# An antibody Fv against a transamidase GatB domain protein

The starting design is an antibody Fv set against a largely helical site on a transamidase GatB domain protein from Bacilli. Every structure and every effect on binding described here comes from prediction, not from experiment.

Target: MAEEIQGQIDVLKRYMPAQMSEEEVVAIVKETIAEVGASSKADLGKVMGALMPKVKGKADGKLVNTTVQSLLG

Starting design: VH: QVQLQQSGGGLVQPGGSMKIFCAASGFTKPPEEMDWVRQSPEKGLEWVAEIYNFEDYKETYYAESVKGRFTITRDDSKSRMSLQMNSLRAEDTGIYYCSGDENDIDYWGQGTTVTVSS VL: DIQLTQTPLSLPVSLGDQASISCRSSQSLLLLGLESLLHWYLQKPGQSPKLLIYKASNRVSGVPDRFSGSGSGTDFTLKISSVEAEDLGVYFCSQSKGIPTFGGGTKLEIK

Predicted starting complex, target first:
Amino acid sequence: MAEEIQGQIDVLKRYMPAQMSEEEVVAIVKETIAEVGASSKADLGKVMGALMPKVKGKADGKLVNTTVQSLLG
Amino acid sequence: QVQLQQSGGGLVQPGGSMKIFCAASGFTKPPEEMDWVRQSPEKGLEWVAEIYNFEDYKETYYAESVKGRFTITRDDSKSRMSLQMNSLRAEDTGIYYCSGDENDIDYWGQGTTVTVSS
Amino acid sequence: DIQLTQTPLSLPVSLGDQASISCRSSQSLLLLGLESLLHWYLQKPGQSPKLLIYKASNRVSGVPDRFSGSGSGTDFTLKISSVEAEDLGVYFCSQSKGIPTFGGGTKLEIK
């Protein structure tokens, strides 16, 4: 069951826009933090506002949020 | 003292709709992240939905099992979050908890029972 | 989804015993070599879950130091050095690296 479902997910990913890897997410998060001049978790909203248009549909939203919080803290 | 007070819930027939509520108090500022998590004997604890509140931009996320049927909203001026549940199914039965975080600690409400049965 | 498997399902103890609960993740919970996004909750009878330990090893303020969390990546352990009556209930691990998921729970109960 789980293996079968995972195989179906893998096929769908092949026909969808490429998903960003963890490394790619971290790179764009770091770039965006620098772009908006963020230095602490107080800037989370500013970072997320600039970042979401760049990653929507391309990355796991929870991974993006988690990465931003980790790098700002 | 941080508290999350839940209300709503009860019995509903399959295909029906229900709205449940979560009122927050005692937070220094409105939580940037708030969630719904449900608990049932069959599936245990299961994340349902999440809502973020950025300055001018809000994001919502849903578990695949509820996507398209459930809508999470928040009104920070009233310190309230809600979950609109449509097209309810028997497997949506459970205790629904809201949560909100402050300083790396999440706080949970007392739970609201939703029963979907004929 | 990231699966979390807890063992044991039930852990009978005598008061004063040491207790150890395991949580194993289907994928690494380590974010870029920095921190493991694994958390521990206690649910006492009739109550909602309450956070005890976040990011594998950080105790929430007010949690007794008899509770300790350890592990990284995929294998995590919660230890209680000397079980007290107030520690009884169901323990859950949870991860926040991906779409949040929870372990199946470990019931800590009196022999």

Binder residues are marked HC (heavy chain) or LC (light chain) and numbered sequentially along each chain, without an antibody numbering scheme. Unmarked residues belong to the target.

HC E33 and HC E50 form salt bridges with K62, and HC D104 forms one with K41. CDR-H2 lies across G45, M48, M52 and N65. CDR-L1 rests against V26 and T66, while LC K97 in CDR-L3 pairs with E22. Each mutant is compared with the parent sequence, the best design up to that point.

1. The HC mutations are E to D at position 32, Y to F at 52, Y to N at 57 and D to R at 104. The original residues graze L44, lie against N65, cover M52 and pair with K41, respectively. The mutant ranks worse and has no reliable docked position. Putting arginine near K41 may cause repulsion, but the mutations cannot be judged separately.

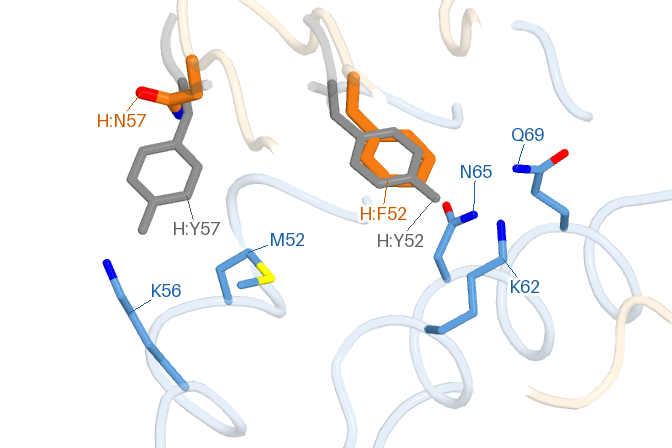
HC Y to F at 52 and Y to N at 57 near M52, K62 and N65, with old side chains gray, new ones orange and target residues blue. In every panel, a dashed line is a polar contact in that particular model; the text goes by what most predictions agree on, which may be fewer bonds.

2. HC E to S at position 50 joins LC L to T at 32, E to D at 35 and K to S at 97. HC E50 pairs with K62 and LC K97 with E22, while LC L32 contacts V26 and LC E35 brushes S70. Predicted binding is weaker, and the placement is uncertain. Serine can replace neither salt bridge, a plausible part of the cost.

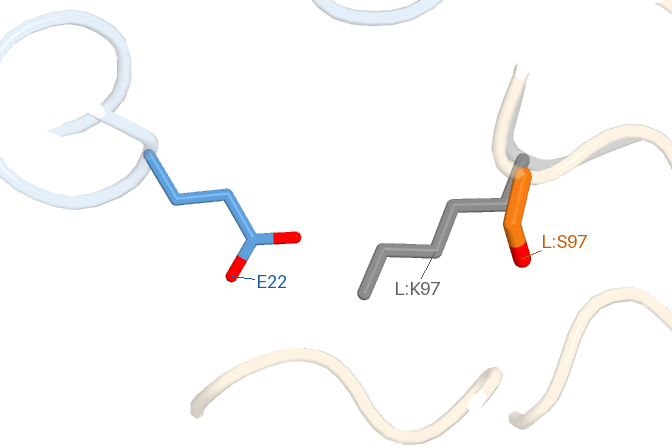
LC K to S at 97 beside E22, overlaid on the parent pose.

3. LC I99, which just reaches D60, changes from I to N. The ranking is essentially unchanged, and the parent sequence stays. The asparagine only skims K62, suggesting that this CDR-L3 side chain contributes little.

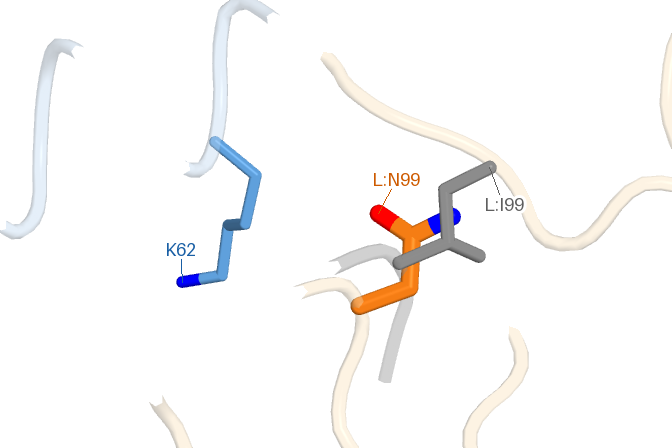
LC I to N at 99 beside K62.

4. This mutant combines HC F to I at position 54, Y to D at 57 and D to E at 104 with LC S to T at 96. The HC aromatics cover G45, M48 and M52, HC D104 pairs with K41, and the LC S96 backbone hydrogen-bonds to T66. The predicted effect is negative, with no dependable pose. Removing both rings and putting a charge near methionines may spoil the nonpolar contact.

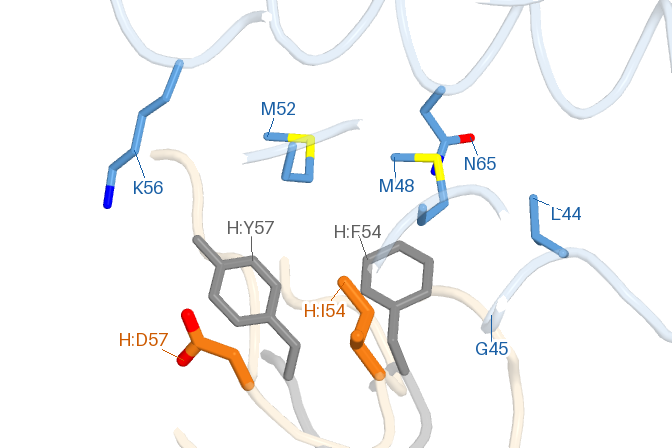
HC F to I at 54 and Y to D at 57 near G45, M48 and M52, overlaid on the parent pose.

5. HC Y to N at position 57, E to D at 59 and D to I at 104 accompany LC L to I at 34. HC Y57 and HC E59 lean on M52, HC D104 pairs with K41, and LC L34 grazes S70. The mutant is inferior by the score, and its docking is unresolved. Shorter polar side chains may cover M52 poorly, and isoleucine cannot form a salt bridge.

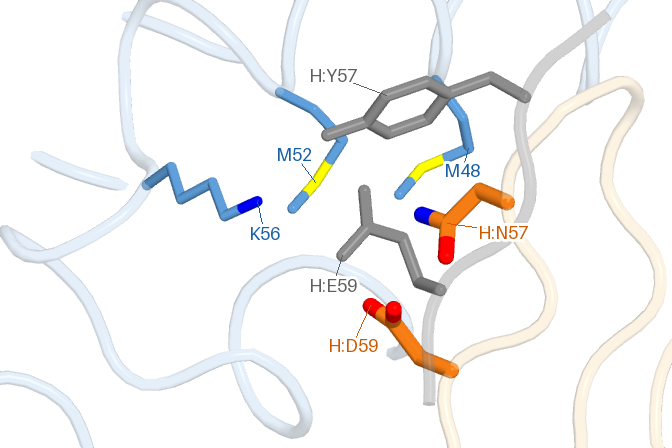
HC Y to N at 57 and E to D at 59 near M48, M52 and K56.

6. HC E to L at position 33 replaces a salt-bridge partner of K62, and LC L to Q at 31 replaces a leucine resting on T66. The pair is predicted to destabilize the complex. No trustworthy pose emerges, so either mutation, or both, could be responsible.

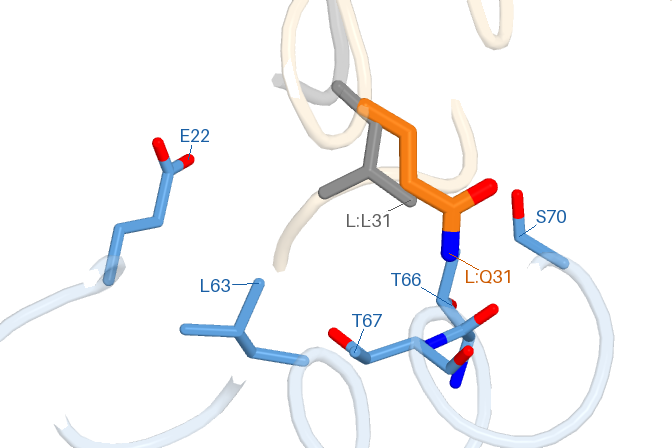
LC L to Q at 31 near E22, T66 and T67, overlaid on the parent pose.

7. The mutations are HC E to D at position 32, Y to R at 52 and D to Y at 104, plus LC S to E at 96. The original residues meet L44, N65, K41 and T66, respectively. This mutant ranks worse and lacks a well-defined binding mode. The arginine may sit badly near K62, and the acidic partner of K41 is again missing.

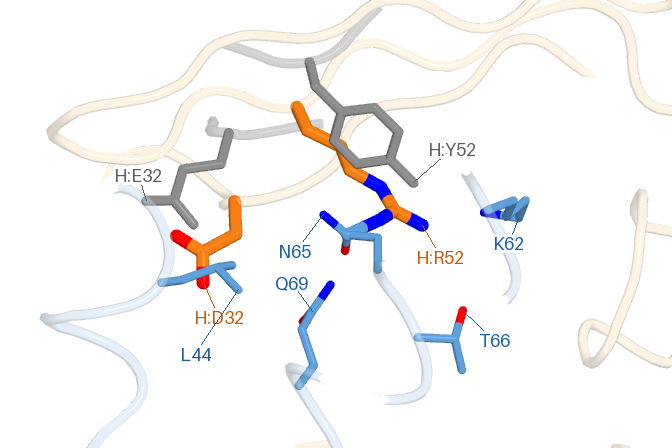
HC Y to R at 52 and E to D at 32 near L44, K62 and N65.

8. HC T to S at position 28 and F to P at 54 come with LC E to T at 35 and S to D at 96. HC T28 has no lasting target contact, HC F54 covers G45 and M48, LC E35 brushes S70, and LC S96 bonds to T66 through its backbone. Predicted binding is weaker, and the pose is doubtful. Proline could distort CDR-H2, though this is not tested alone.

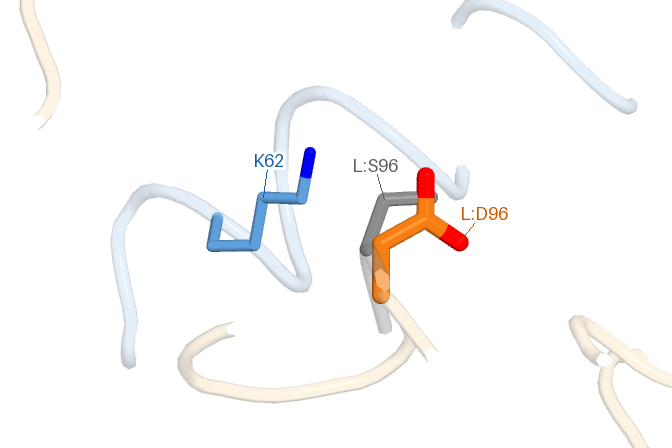
LC S to D at 96 beside K62.

9. In CDR-L3, LC G to Y at position 98 joins I to N at 99. Both original residues lightly touch D60, and the glycine also grazes K62. The predicted effect is positive, and this becomes the parent sequence. LC Y98 lies against D60 and L63, while LC N99 stays marginal. Since the asparagine alone was neutral, the gain probably comes from the ring covering surface that glycine leaves bare.

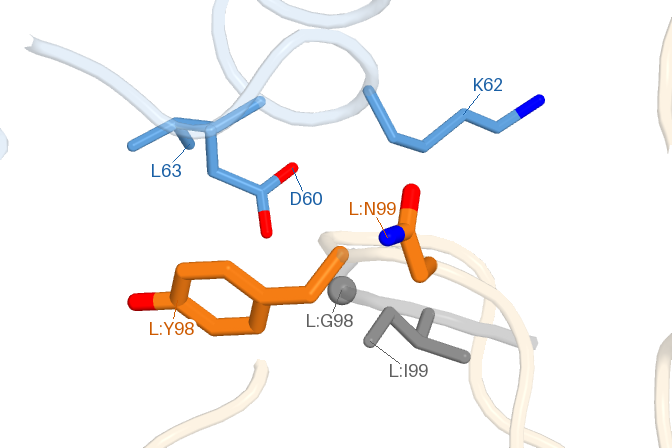
LC G to Y at 98 and I to N at 99 near D60, K62 and L63.

10. LC L37, a CDR-L1 residue resting on T66, changes from L to Y. The mutant ranks far better and is carried forward. Tyrosine keeps the T66 contact, and LC L31 now reaches E22. The broad ring may seat the loop more snugly against the helix, although the contacts hardly explain so large a gain.

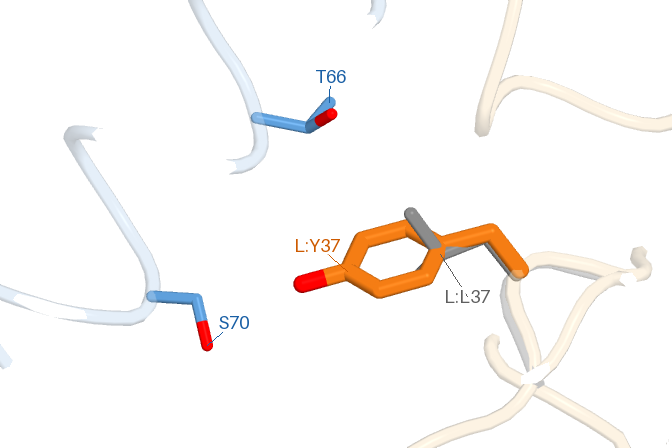
LC L to Y at 37 near T66 and S70.

11. HC Y57, now lying over M48 and M52, changes from Y to L. The predicted effect is neutral, and the parent sequence is retained. Leucine only skims M48, G49 and M52, but HC F54 gains contact with M48, perhaps compensating for the lost ring.

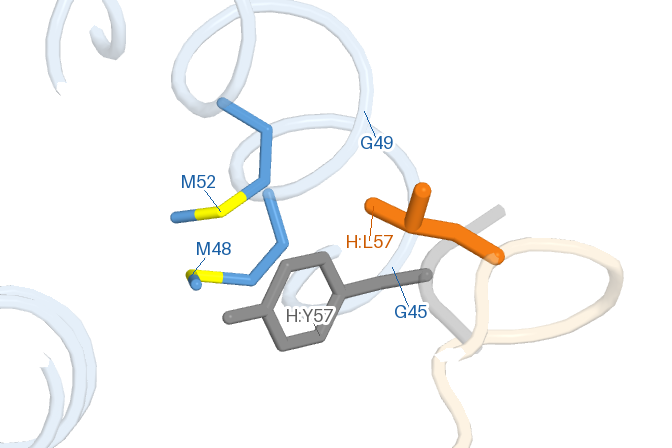
HC Y to L at 57 near M48, G49 and M52.

12. HC Y to L at position 57 returns with HC K to Y at 58, HC D to T at 101 and LC L to K at 34. HC Y57 covers M48 and M52, LC L34 grazes S70, and the other two make no consistent contact. The mutant is superior by the score, and all four mutations are kept. HC L57 settles on G45 and M48, while HC Y58 and HC T101 stay off the target. LC K34 hydrogen-bonds to the S70 backbone, HC Y52 bonds to K62, and HC E55 forms a main-chain bond with G45. These polar contacts may outweigh the lost contacts of HC F54 with L44 and LC L31 with E22, but no single mutation can be credited.

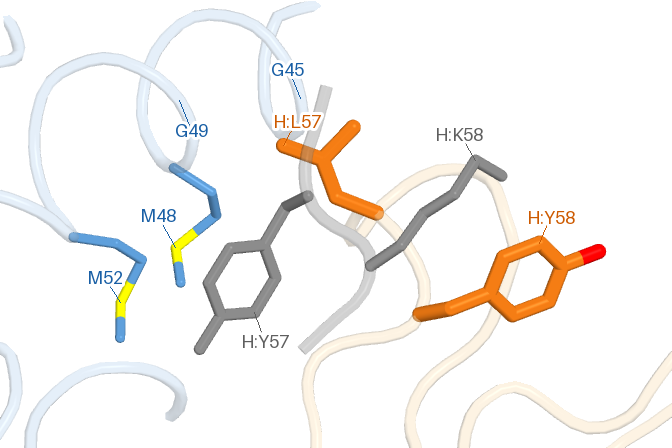
HC Y to L at 57 and K to Y at 58 near G45, M48 and M52.

13. LC L32, lodged against V26 and L71, changes from L to F. Predicted binding is much weaker. The ring additionally reaches T67 and S70, yet HC E55 loses its bond to G45, HC D56 leaves L44, and HC E50 fits less closely against K62. The extra bulk probably shifts the whole Fv, at a cost that new contacts do not repay.

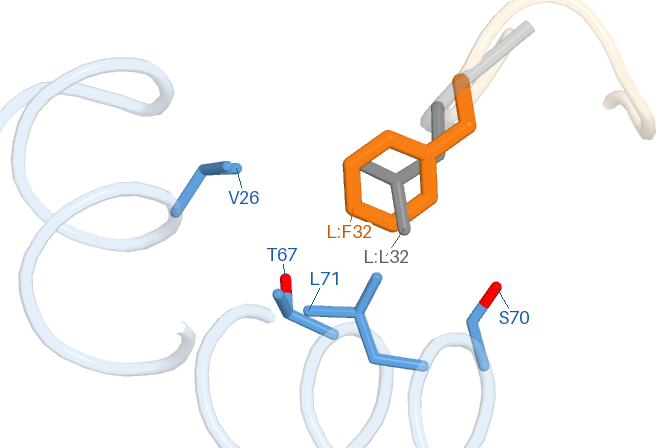
LC L to F at 32 among V26, T67, S70 and L71.

14. LC S96, now only brushing K62 and T66, changes from S to V. The mutant ranks about level with the parent sequence and is not kept. Its backbone bonds to T66 and LC L31 gains E22 and T67, but HC E50 and HC Y52 lose their hold on K62. Gains and losses appear to cancel.

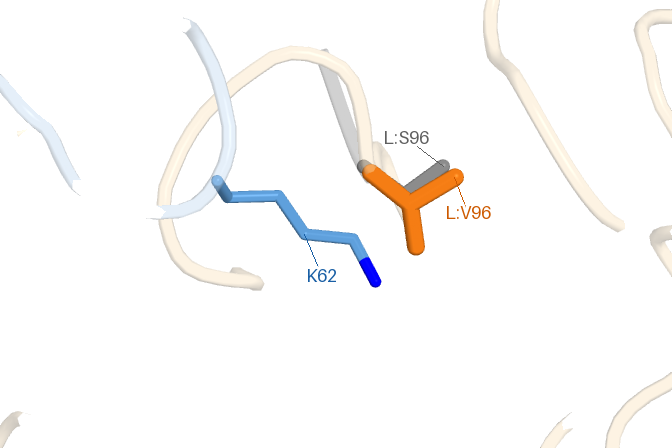
LC S to V at 96 beside K62.

15. HC Y to G at position 52 and L to V at 57 accompany LC L to F at both 31 and 32. HC Y52 engages K62 and N65, HC L57 covers G45 and M48, and the LC leucines meet T66, V26 and L71. The predicted effect is strongly negative. The new rings spread over more surface, but HC G52 loses contact, HC V57 keeps only G45, and HC D56 loses its bond to Q69. LC F32, already costly alone, is a likely contributor.

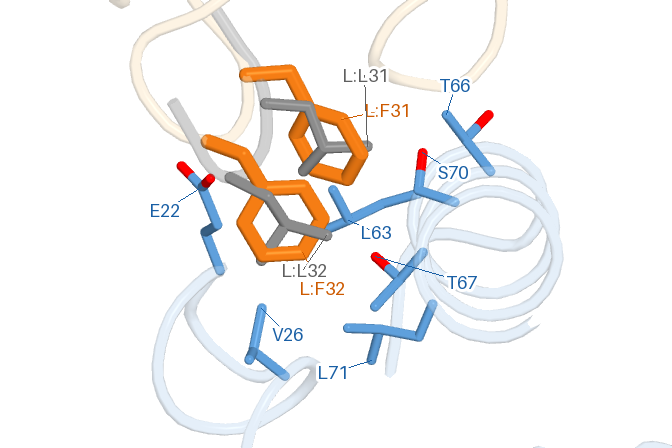
LC L to F at 31 and 32 near E22, V26, T66 and L71.

16. HC E to D at position 32 and E to R at 33 join LC S to N at 36 and S to D at 96. HC E33 pairs with K62, LC S96 brushes K62 and T66, and the others lack persistent contacts. The combination is predicted to stabilize the complex and becomes the parent sequence. The LC D96 backbone bonds to K62, HC D56 to N65, and framework residue HC Y61 to the G61 backbone. HC Y52 loses its bond to K62, and contacts with M48 and M52 recede. HC R33 puts a like charge near K62, which nearby LC D96 may offset. Since the same aspartate appeared in mutant 8, any benefit may depend on its surroundings.

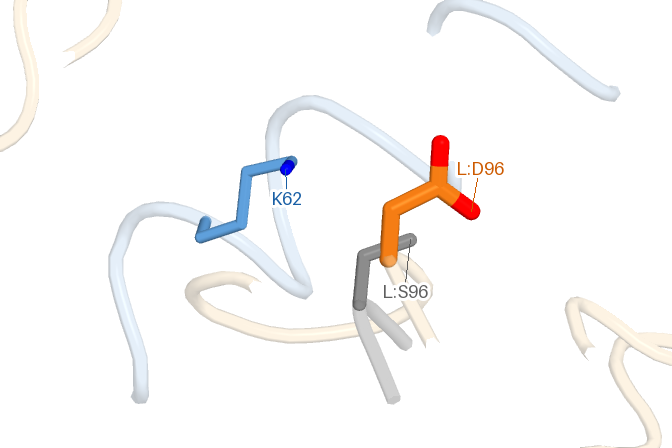
LC S to D at 96 beside K62.

17. HC D to G at position 56 and L to I at 57 come with LC N to Q at 99 and P to T at 100. HC D56 touches L44 and hydrogen-bonds to N65 and Q69, HC L57 rests on G45, and both LC residues graze K62. The mutant ranks far worse. HC I57 keeps G45, the LC Q99 backbone bonds to D60, and LC T100 bonds to K62. However, HC G56 makes no stable contact, and the bonds from HC E55 to G45 and HC Y61 to G61 disappear. Losing the aspartate plausibly loosens CDR-H2, though that mutation is not isolated.

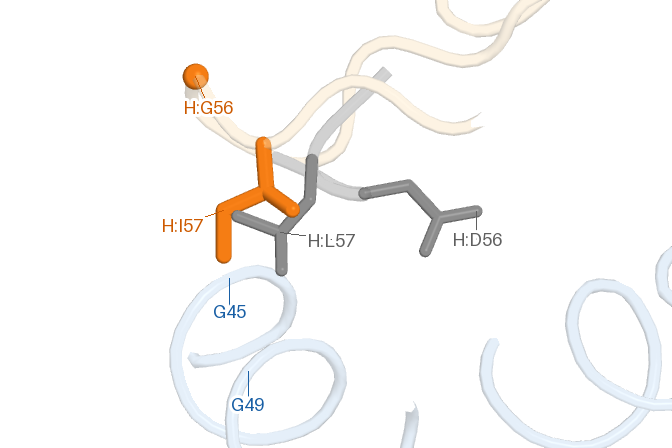
HC D to G at 56 and L to I at 57 near G45 and G49, with the parent binder overlaid on the new pose.

Mutant 16 is the best design, carrying the mutations from mutants 9, 10, 12 and 16. It ranks far better than the start, and its interface is predicted with confidence.

Final design: VH: QVQLQQSGGGLVQPGGSMKIFCAASGFTKPPDRMDWVRQSPEKGLEWVAEIYNFEDLYETYYAESVKGRFTITRDDSKSRMSLQMNSLRAEDTGIYYCSGTENDIDYWGQGTTVTVSS VL: DIQLTQTPLSLPVSLGDQASISCRSSQSLLLLGKENYLHWYLQKPGQSPKLLIYKASNRVSGVPDRFSGSGSGTDFTLKISSVEAEDLGVYFCSQDKYNPTFGGGTKLEIK

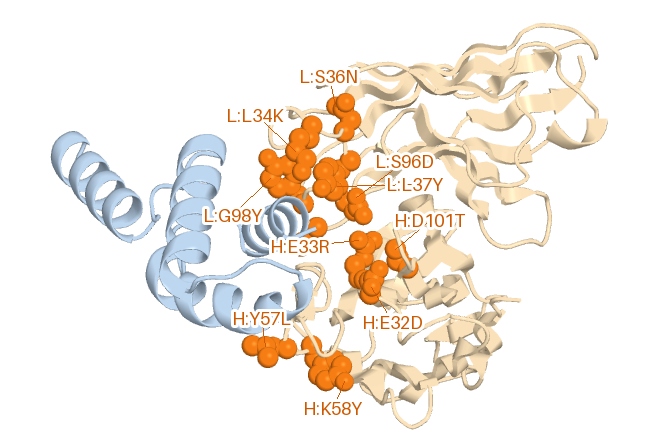
The final complex, with the target pale blue, the binder pale orange and side chains that differ from the start as orange spheres.

The predictions favor a binder that grips the helix running from G61 to L71. On the LC side, the clearest support is for tyrosine at 37 against T66 and at 98 against L63. Leucines at LC 31 and 32 cover E22, T66, V26 and L71, while lysines at LC 97 and 34 pair with E22 and bond to the S70 backbone. Around K62, N65 and Q69, the favored design offers acids and hydrogen-bonding groups: HC E50, HC D56, HC Y61 and the backbone of LC D96, with the ring of HC Y52 against N65. At HC 57, leucine serves about as well as tyrosine.

The predictions argue against phenylalanine at LC 32, where more contact gives a poorer result. With less certainty, because these mutations came in groups, they also discourage glycine at HC 52 or 56, small polar residues at HC 57, and removal of the charges at HC 50, HC 104 or LC 97, although HC D104 is no longer among the final contacts.